# Fitting a helical minibinder to a Parcubacteria endonuclease

How can a small helical protein grip a surface where aromatic rings and aliphatic side chains lie among charges of both signs? Covering the nonpolar groups releases water, but any polar group buried along with them needs a new partner. This is the problem posed by our target, an endonuclease from the Parcubacteria group, or possibly one domain of it.

Target sequence: MAVIGGKATSPKAARGVSGIRKDIDDETCFYSRWEANIARVFNFERIAWVHQPQRFSLGSHTYTPDFFLPDRGVYVEVKNYWNAYSLERDTKFRALYPNIPLRVISKKEYMKLQSLYAKDIKNWEYINSDWPESV

Starting binder, 89 residues: QTEEQRLGLELLALMSPESRERYGKGVSRYAELEAKYGPKLRKEKAKAEHEAAEVLAENAEENPEFVPKLLKFIQASKARKAASGESSQ

Predicted structure:
């Protein structure tokens, strides 16, 4: 069978927003602008963070939160959209790990953070639309 | 009354009045769009689903008592859909 995967077409390339942001640090590859901007907020406020800190088992699959904040003892997930799948993953995590704090930065909180920080953070990455489907 | 319906009522009892209103708007809007248009308005149904799911997720983050009931509610909903599919829909 021919290996079509010899061509380097990936979902990551289709999104067009992945990459290292050297203003944030030299090594971390962010997969979304929202993640990157939240890390910029952490740096601006001098909050230590670890990107994709730990993989947790949810039984048949795994979950890796976007950040861990070691000085605060809390995991952080940046979530711009909820559906049945993401709700189930979040609920399973909380049920299996009830003593692990997980904070979710939803669209509302993200937009509040943007209004507070974007003009003061030099490399803030604005997004025109963030619904799951393109118009 | 089904197990899903009973669990739904238990979740509502744990919500603030604001959460009940937001959840109810999302659920009612989704049902209305499904009844009138079926699969045609997928974007609008996704927005309505998002609004309801967001309320459930917020309550699960804020109230540990909400989590085990919500998980059972999700599983009951999945079982209902599977049973409906097996019943020759």
């Amino acid at each position: 069978m021919a290996v079509i995967g010899g061509k380097a077409t990936s979902p990551k390339a289709a999104r067009g927003v992945s990459g290292i942001r050297k203003d944030i640090d030299d090594e971390t590859c962010f997969y979304s602008r929202w993640e990157a901007n939240i890390a910029r907020v952490f740096n601006f406020e001098r909050i230590a963070w670890v990107h994709q800190p730990q993989r947790f088992s949810l039984g048949s699959h795994t979950y890796t939160p976007d950040f861990f904040l070691p000085d605060r003892g809390v995991y952080v997930e940046v979530k711009n959209y909820w559906n049945a799948y993401s709700l189930e993953r979040d609920t399973k995590f909380r049920a299996l790990y009830p003593n692990i704090p997980l904070r979710v930065i939803s669209k509302k909180e993200y937009m509040k953070l943007q209004s507070l920080y974007a003009k003061d953070i030099k490399n803030w990455e604005y997004i025109n639309s963030d619904w799951p489907e393109s118009v | 009354q089904t197990e899903e319906q009973r669990l739904g009522l238990e979740l509502l009892a744990l919500m603030s009045p604001e959460s009940r209103e937001r959840y109810g708007k999302g659920v009612s809007r989704y049902a209305e769009l499904e009844a009138k248009y079926g699969p045609k308005l997928r974007k609008e149904k996704a927005k309505a689903e998002h609004e309801a799911a967001e309320v459930l997720a917020e309550n699960a983050e804020e109230n540990p008592e909400f989590v085990p009931k919500l998980l059972k509610f999700i599983q009951a909903s999945k079982a209902r859909k599977a049973a409906s599919g097996e019943s020759s829909q």

All structures and binding effects here are computed, and however plausible, none has been measured.

The binder meets the target mainly through helices 3 and 4. Every mutation is in the binder, and residues belonging to the target are identified as such. Each trial is compared with the parent, the best design so far.

## Trial 1

Glu54→Ile, Ala60→Ile and Glu61→Ser all fall in helix 3. Glu54 rests against target Trp82, and Ala60 grazes target Arg94. Glu61 lies along the target's Arg94 and Arg103, forming a salt bridge with Arg94 and a hydrogen bond to the Val104 backbone. Is this set neutral for binding?

No, it is predicted to be highly detrimental, and no reliable complex emerges. Serine is probably too short to replace Glu61's interactions, though either isoleucine could share the blame.

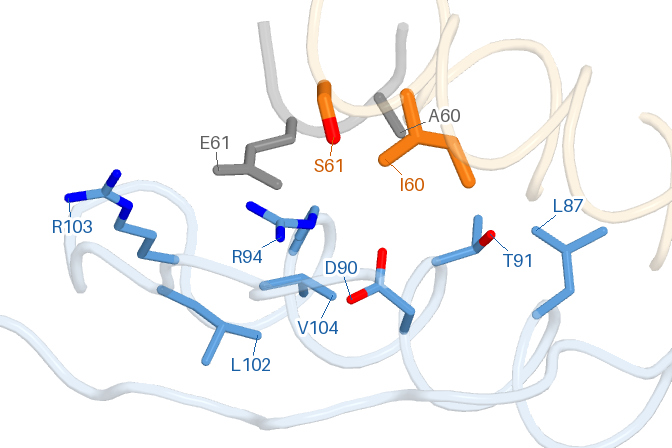
Glu61→Ser and Ala60→Ile near target Arg94, Arg103 and Val104, with old side chains in gray, new ones in orange and target residues in blue. Here and below, any dashes link polar atoms that lie close in one sampled model; the text goes by what most predictions agree on, which may be fewer bonds.

## Trial 2

Lys43→Glu in helix 3 joins Val67→Thr and Gln75→Glu in helix 4. Only Val67 has steady target contacts, with Arg94 and Ala95. What do you predict for target engagement?

Probably weaker engagement. Thr67 keeps both neighbors and adds target Thr91, while Glu43 makes no lasting contact. Glu75 brings a negative charge close to target Glu88, so repulsion is a plausible cause, though it is not tested alone.

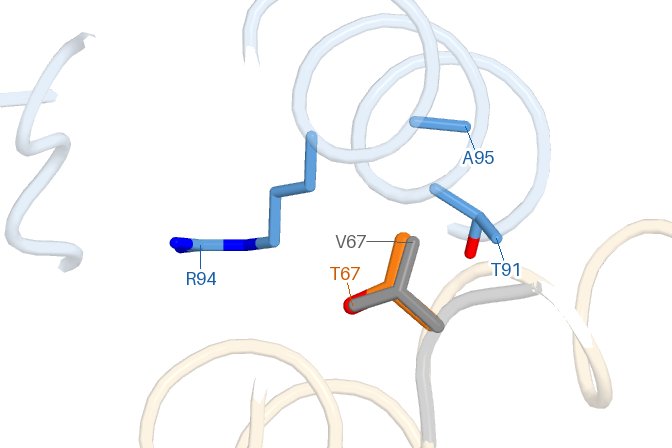
Val67→Thr beside target Thr91, Arg94 and Ala95.

## Trial 3

Helix 4 receives Leu70→Lys, Leu71→Asn and Lys78→Leu. Both leucines lean on target Thr91, and Lys78 forms a salt bridge with target Glu88. Would the binder bind better or worse?

Far worse, by prediction, with no dependable placement on the target. Two nonpolar contact residues turn polar just as a charge pair is removed, and any of these changes could matter.

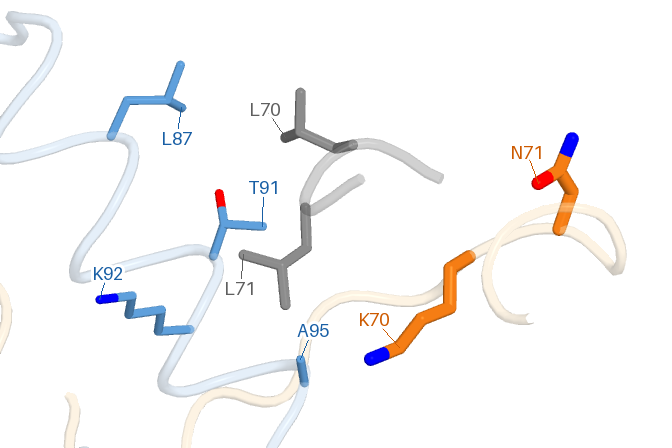
Leu71→Asn and Leu70→Lys, laid onto the parent's pose, near target Leu87, Thr91 and Lys92.

## Trial 4

Lys47→Glu, His50→Glu and Glu61→Asp alter helix 3. Lys47 touches target Trp131. His50 nestles among the target's Tyr81, Trp82 and Trp131 and hydrogen-bonds to the Trp82 backbone, while Glu61 bridges to target Arg94. How should this variant rank against the parent?

Far below it in predicted binding, and the arrangement of the complex becomes uncertain. A carboxylate seems a poor substitute for a histidine ring among aromatics, and the shorter Asp61 may not reach its partners. These effects cannot be separated here.

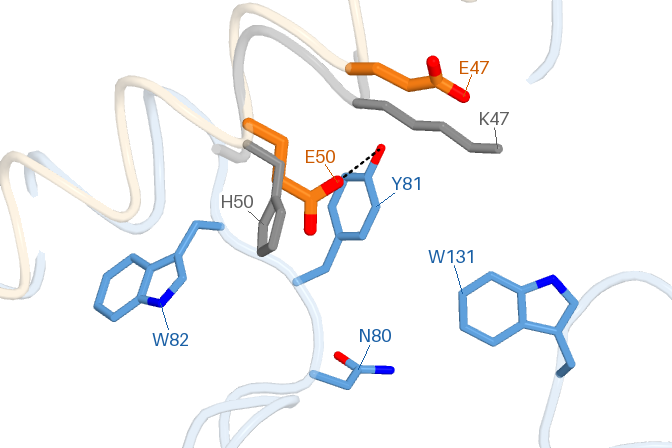
His50→Glu and Lys47→Glu by target Tyr81, Trp82 and Trp131.

## Trial 5

Glu61→Lys, on its own, reverses the charge of the residue that pairs with target Arg94 and bonds to the target's Val104 backbone. Would binding get stronger?

No, it is predicted to weaken sharply, leaving no credible pose. Lysine cannot accept a hydrogen bond, and it would bring a positive charge toward the target's Arg94 and Arg103, which likely explains the loss.

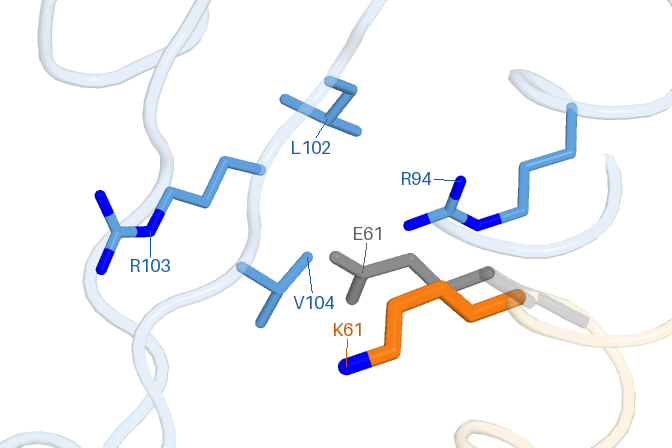
Glu61→Lys near target Arg94, Arg103 and Val104.

## Trial 6

Val67→Ala trims the helix 4 side chain that meets target Arg94 and Ala95. Where does this variant land relative to the parent?

On par in predicted binding. Ala67 still touches target Arg94, and Leu71 picks up target Lys92, while Glu49 and Ala53 lose touch with target Asn83 and Trp82, respectively. Valine's extra bulk appears dispensable. A tie leaves the parent in place.

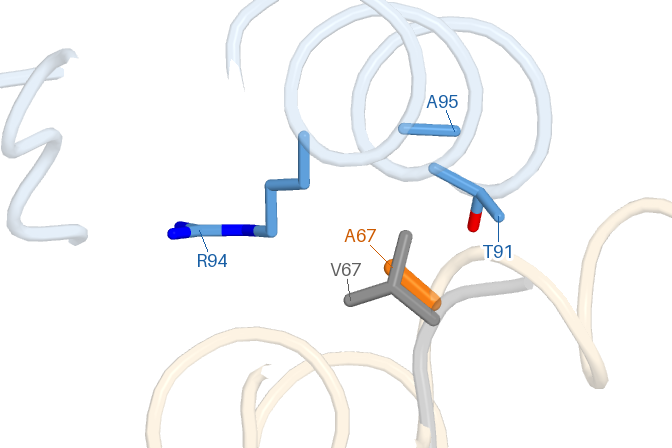
Val67→Ala beside target Thr91, Arg94 and Ala95.

## Trial 7

Ala60→Ser adds a hydroxyl to a helix 3 residue that just brushes target Arg94. Is this neutral for binding?

No, it is predicted to be detrimental. Ser60 makes only glancing contact with target Asp90 and Arg94, which does little to explain the result. Serine's lower helix propensity, or a hydroxyl without a good partner, may be responsible.

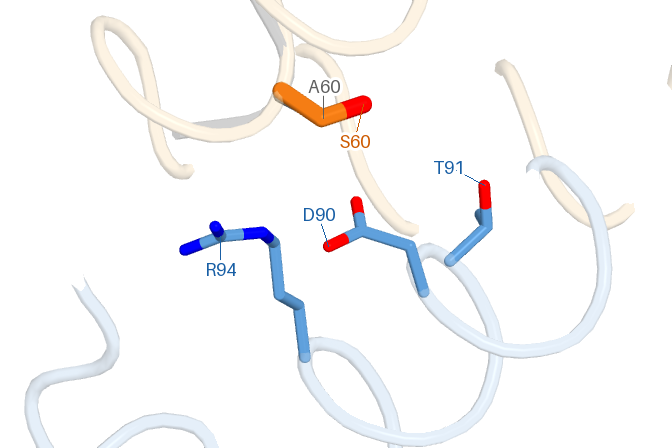
Ala60→Ser near target Asp90, Thr91 and Arg94.

## Trial 8

Glu49→Asp shortens a helix 3 side chain that lies against target Asn83 and hydrogen-bonds to the backbone of target Ala84. What should happen to engagement?

It probably weakens. Asp49 holds no steady contact with the target. The charge is unchanged, so shorter reach is a likely factor, along with aspartate's poorer fit in a helix.

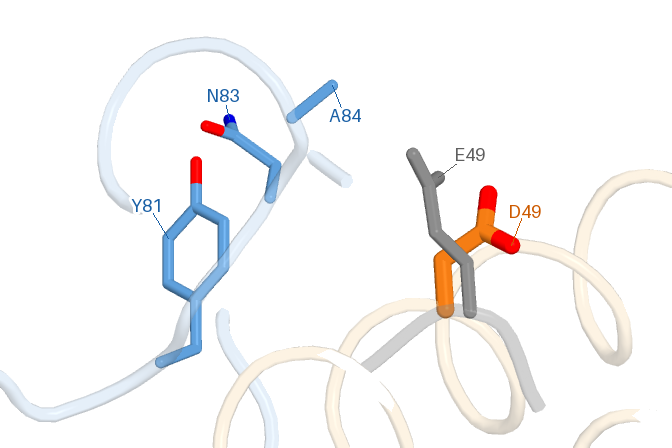
Glu49→Asp near target Tyr81, Asn83 and Ala84.

## Trial 9

His50→Met and Leu56→Ile in helix 3 accompany Gln75→Arg in helix 4. His50 sits among the target's aromatic rings, Leu56 touches target Leu87, and Gln75 has no steady partner. Is binding better or worse afterward?

Much worse, apparently: the prediction yields no trustworthy complex. Methionine has neither histidine's ring nor its hydrogen-bonding nitrogens, making it a reasonable suspect, but the branched Ile56 or the charged Arg75 may contribute.

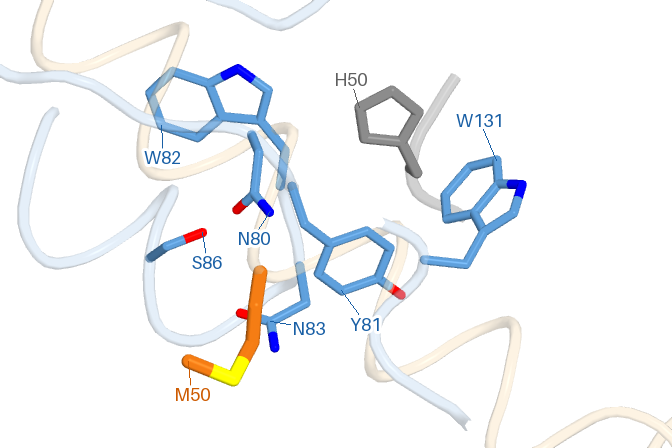
His50→Met, laid onto the parent's pose, among target Tyr81, Trp82 and Trp131.

## Trial 10

Helix 3 takes Lys43→Arg, Glu49→Trp and Glu54→Trp. Lys43 has no lasting contact, Glu49 engages target Asn83 and Ala84, and Glu54 meets target Trp82. How should the variant be ranked?

Level with the parent in predicted binding, but in a different pose. Trp49 now touches target Met1, Trp54 skims target Ser60 and His61, and Arg43 remains free. The tie therefore does not show that the original interface can accommodate these tryptophans.

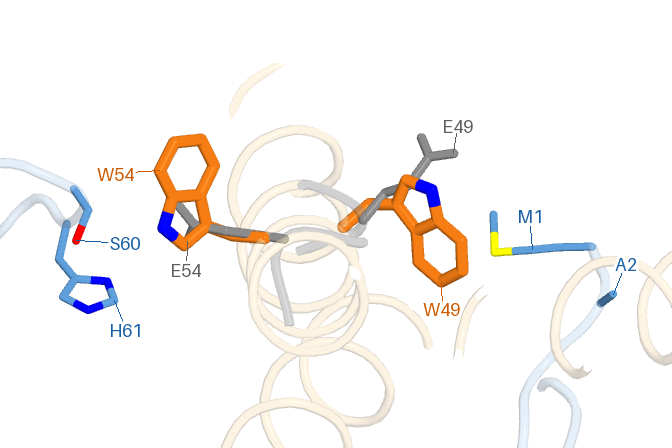
Glu49→Trp and Glu54→Trp near target Met1, Ser60 and His61, with the old binder laid onto the new pose.

## Trial 11

Glu61→Trp puts an indole ring in place of the carboxylate that engages the target's Arg94 and Val104 backbone. If the binder carried it, would binding strengthen?

Yes, it is predicted to get much stronger. Trp61 contacts the target's Trp82, Arg94 and Val104 and hydrogen-bonds to its Asp90. Broad ring contact and a new polar partner seem to outweigh the lost salt bridge, and unlike lysine, tryptophan brings no repelling charge. This variant becomes the parent.

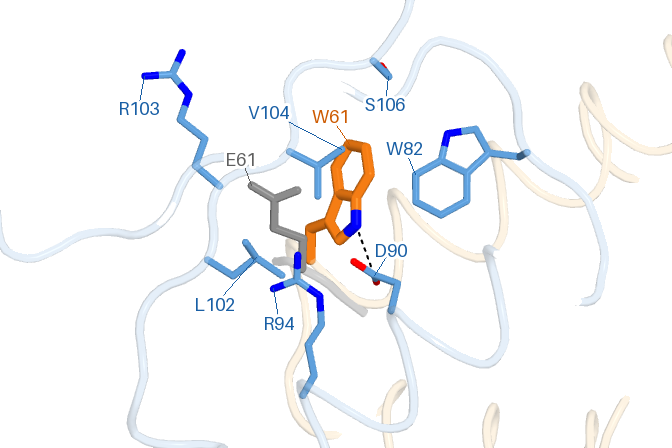
Glu61→Trp among target Trp82, Asp90, Arg94 and Val104.

## Trial 12

Glu58→Gln removes the charge from a helix 3 residue in faint contact with target Ser106. Where does it land against the Trp61 parent?

About on par, as modelled. Gln58 has no steady target contact, suggesting that the glancing touch contributes little. The parent keeps Glu58.

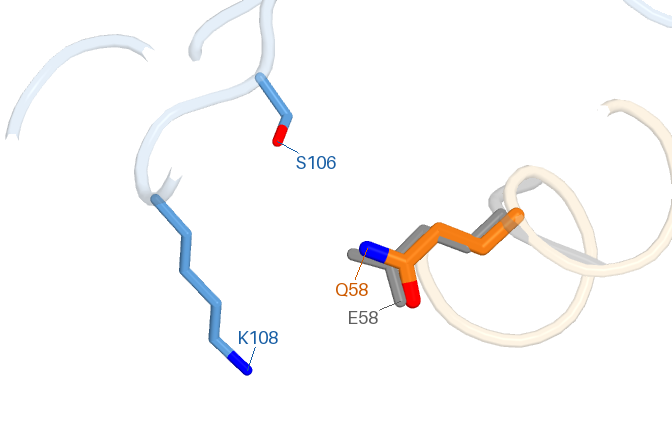
Glu58→Gln near target Ser106 and Lys108.

## Trial 13

Lys47→Met and Leu56→Ile in helix 3 come with Ile74→Phe in helix 4. Lys47 touches target Trp131, Leu56 meets target Leu87, and Ile74 fits against the target's Leu87, Glu88 and Thr91. Is the combination neutral?

No, the predicted harm is large, and the binder finds no convincing pose. A phenyl ring may crowd the space that isoleucine fills. However, Leu56→Ile also features in the heavy loss of trial 9, so the cause remains open.

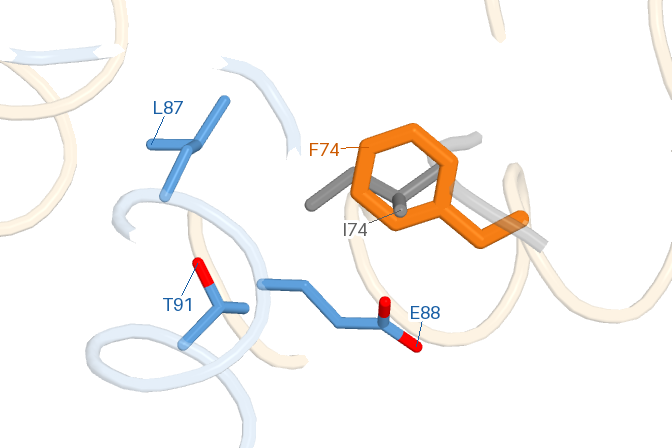
Ile74→Phe, laid onto the parent's pose, against target Leu87, Glu88 and Thr91.

## Trial 14

Glu49→Asp, Leu56→Glu and Trp61→Glu change helix 3. Glu49 engages target Asn83 and Ala84, Leu56 covers target Leu87, and Trp61 contacts the target's Trp82, Asp90, Arg94 and Val104. What consequence do you expect for engagement?

Probably far weaker engagement, with no well-defined complex. Asp49 is unfavorable alone in trial 8, and Glu61 undoes the gain of trial 11. Placing a charge against the target's leucine may add a further cost.

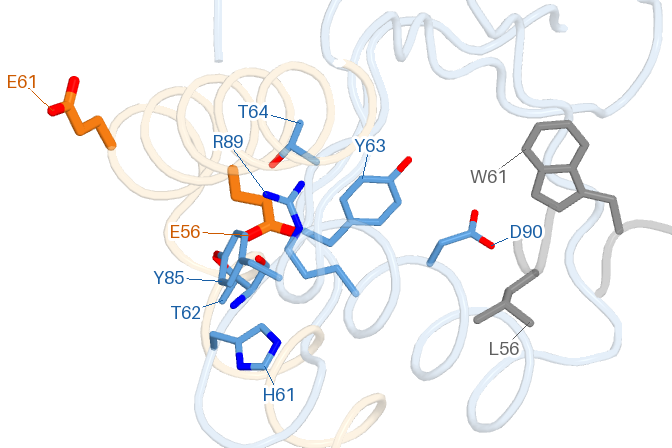
Trp61→Glu and Leu56→Glu, laid onto the parent's pose, with target His61, Tyr63, Tyr85, Arg89 and Asp90 drawn.

## Trial 15

Ala53→Ile enlarges a helix 3 residue that touches target Trp82. Would the binder bind better or worse?

Neither: predicted binding is similar. Ile53 reaches the target's Trp82, Asn83 and Leu87, and Leu70 also gains target Leu87. Meanwhile Glu49 loses its contact with target Asn83 and its bond to the target's Ala84 backbone. The gains and losses may cancel, and the parent stays.

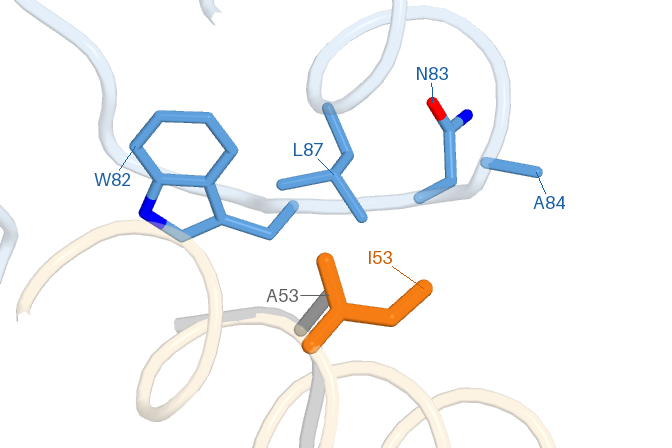
Ala53→Ile beside target Trp82, Asn83 and Leu87.

## Trial 16

One turn along helix 3, Ala57→Val adds two methyl groups to another neighbor of target Trp82. How should it rank against the parent?

Level with it in predicted binding. Val57 keeps target Trp82 and adds target Leu87. There seems to be room for valine, but the extra contact brings no clear advantage, and Ala57 remains.

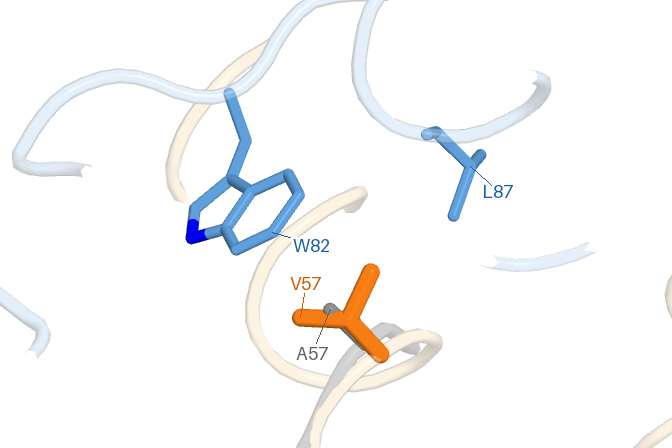
Ala57→Val beside target Trp82 and Leu87.

## Trial 17

Ala53→Ile and Trp61→Glu in helix 3 join Lys69→Leu in helix 4. Ala53 touches target Trp82, Trp61 spans the target's Trp82, Asp90, Arg94 and Val104, and Lys69 has no steady target contact. Would binding get stronger?

Yes, it is predicted to strengthen, and this variant becomes the parent. Ile53 meets the target's Trp82, Asn83 and Leu87, while Glu49 again lets go of target Asn83 and Ala84. Glu61 recovers its salt bridge to target Arg94 and its bond to the target's Val104 backbone. Leu69 has no lasting target contact.

The contacts do not fully explain the gain, since Ile53 is neutral alongside Trp61 and glutamate ranks well below tryptophan in trial 11. Ile53 may suit the Glu61 interface better, or Leu69 may steady the binder's fold. No single mutation can take the credit.

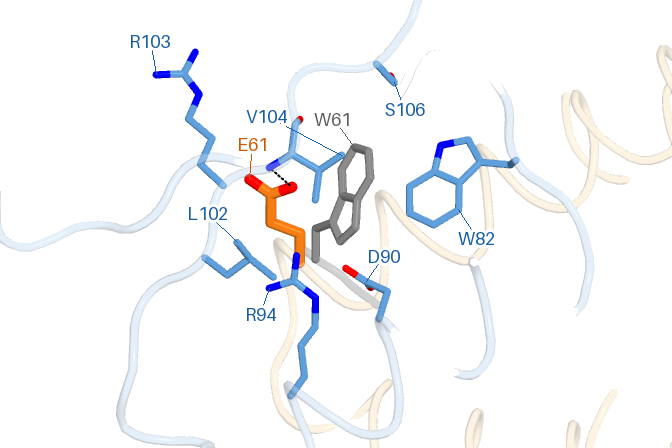
Trp61→Glu near target Trp82, Arg94, Arg103 and Val104.

## Trial 18

Glu61→Arg replaces the restored partner of the target's Arg94 and Val104 backbone. Where does this variant land relative to the new parent?

Below it in predicted binding. Arg61 still touches target Arg94 and Val104, but like charges now stand where the salt bridge was, and Glu54 loses a hydrogen bond to target Ser106. As with lysine, repulsion is the likely cost. The drop is smaller than in trial 5, though the parents differ.

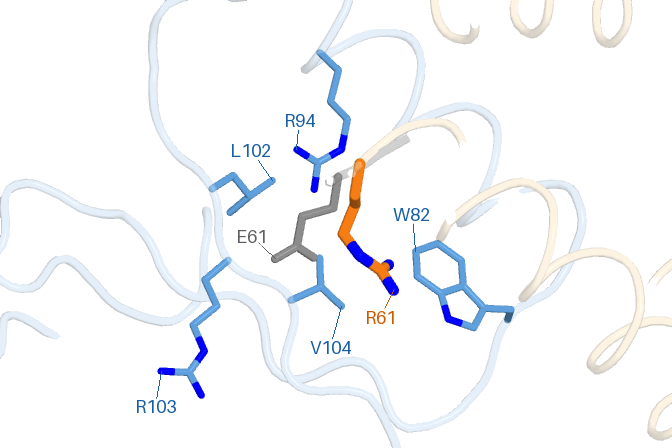
Glu61→Arg near target Arg94, Arg103 and Val104.

## What this target asks of a binder

The best design comes from trial 17. It differs from the start only by Ala53→Ile and Lys69→Leu, yet its predicted binding is far better, with a confidently modelled interface.

Final sequence: QTEEQRLGLELLALMSPESRERYGKGVSRYAELEAKYGPKLRKEKAKAEHEAIEVLAENAEENPEFVPLLLKFIQASKARKAASGESSQ

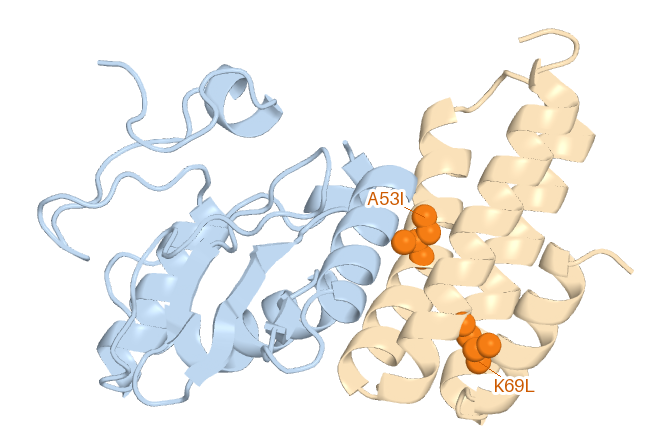
The whole final complex, with the target in pale blue, the binder in pale orange and the side chains that differ from the start as orange spheres.

The predictions favor a largely nonpolar cover over the target's Trp82, Leu87 and Thr91, supplied by Ile53, Leu56 and Ala57 in helix 3 and Leu70, Leu71 and Ile74 in helix 4. Extra contact alone is not enough, as the ties at positions 53 and 57 show, and position 67 accepts alanine as well as valine. The benefit of Ile53 and Leu69 is seen only when they come together with Glu61.

Polar anchors surround this cover. His50 lies against target Tyr81 and Trp82 and bonds to the Trp82 backbone, Glu54 bonds to target Ser106, and Lys78 pairs with target Glu88. Position 61 has the clearest preferences: either a glutamate that pairs with target Arg94, or a tryptophan that offers broad contact and a hydrogen bond to target Asp90.

The predictions argue against positive charge at position 61, serine at 60 and aspartate at 49, although Glu49's own contacts can be given up. More tentatively, because these mutations appear only in combinations, they discourage replacing His50 or Leu56, making Leu70 and Leu71 polar, enlarging Ile74, or placing an acid near target Glu88.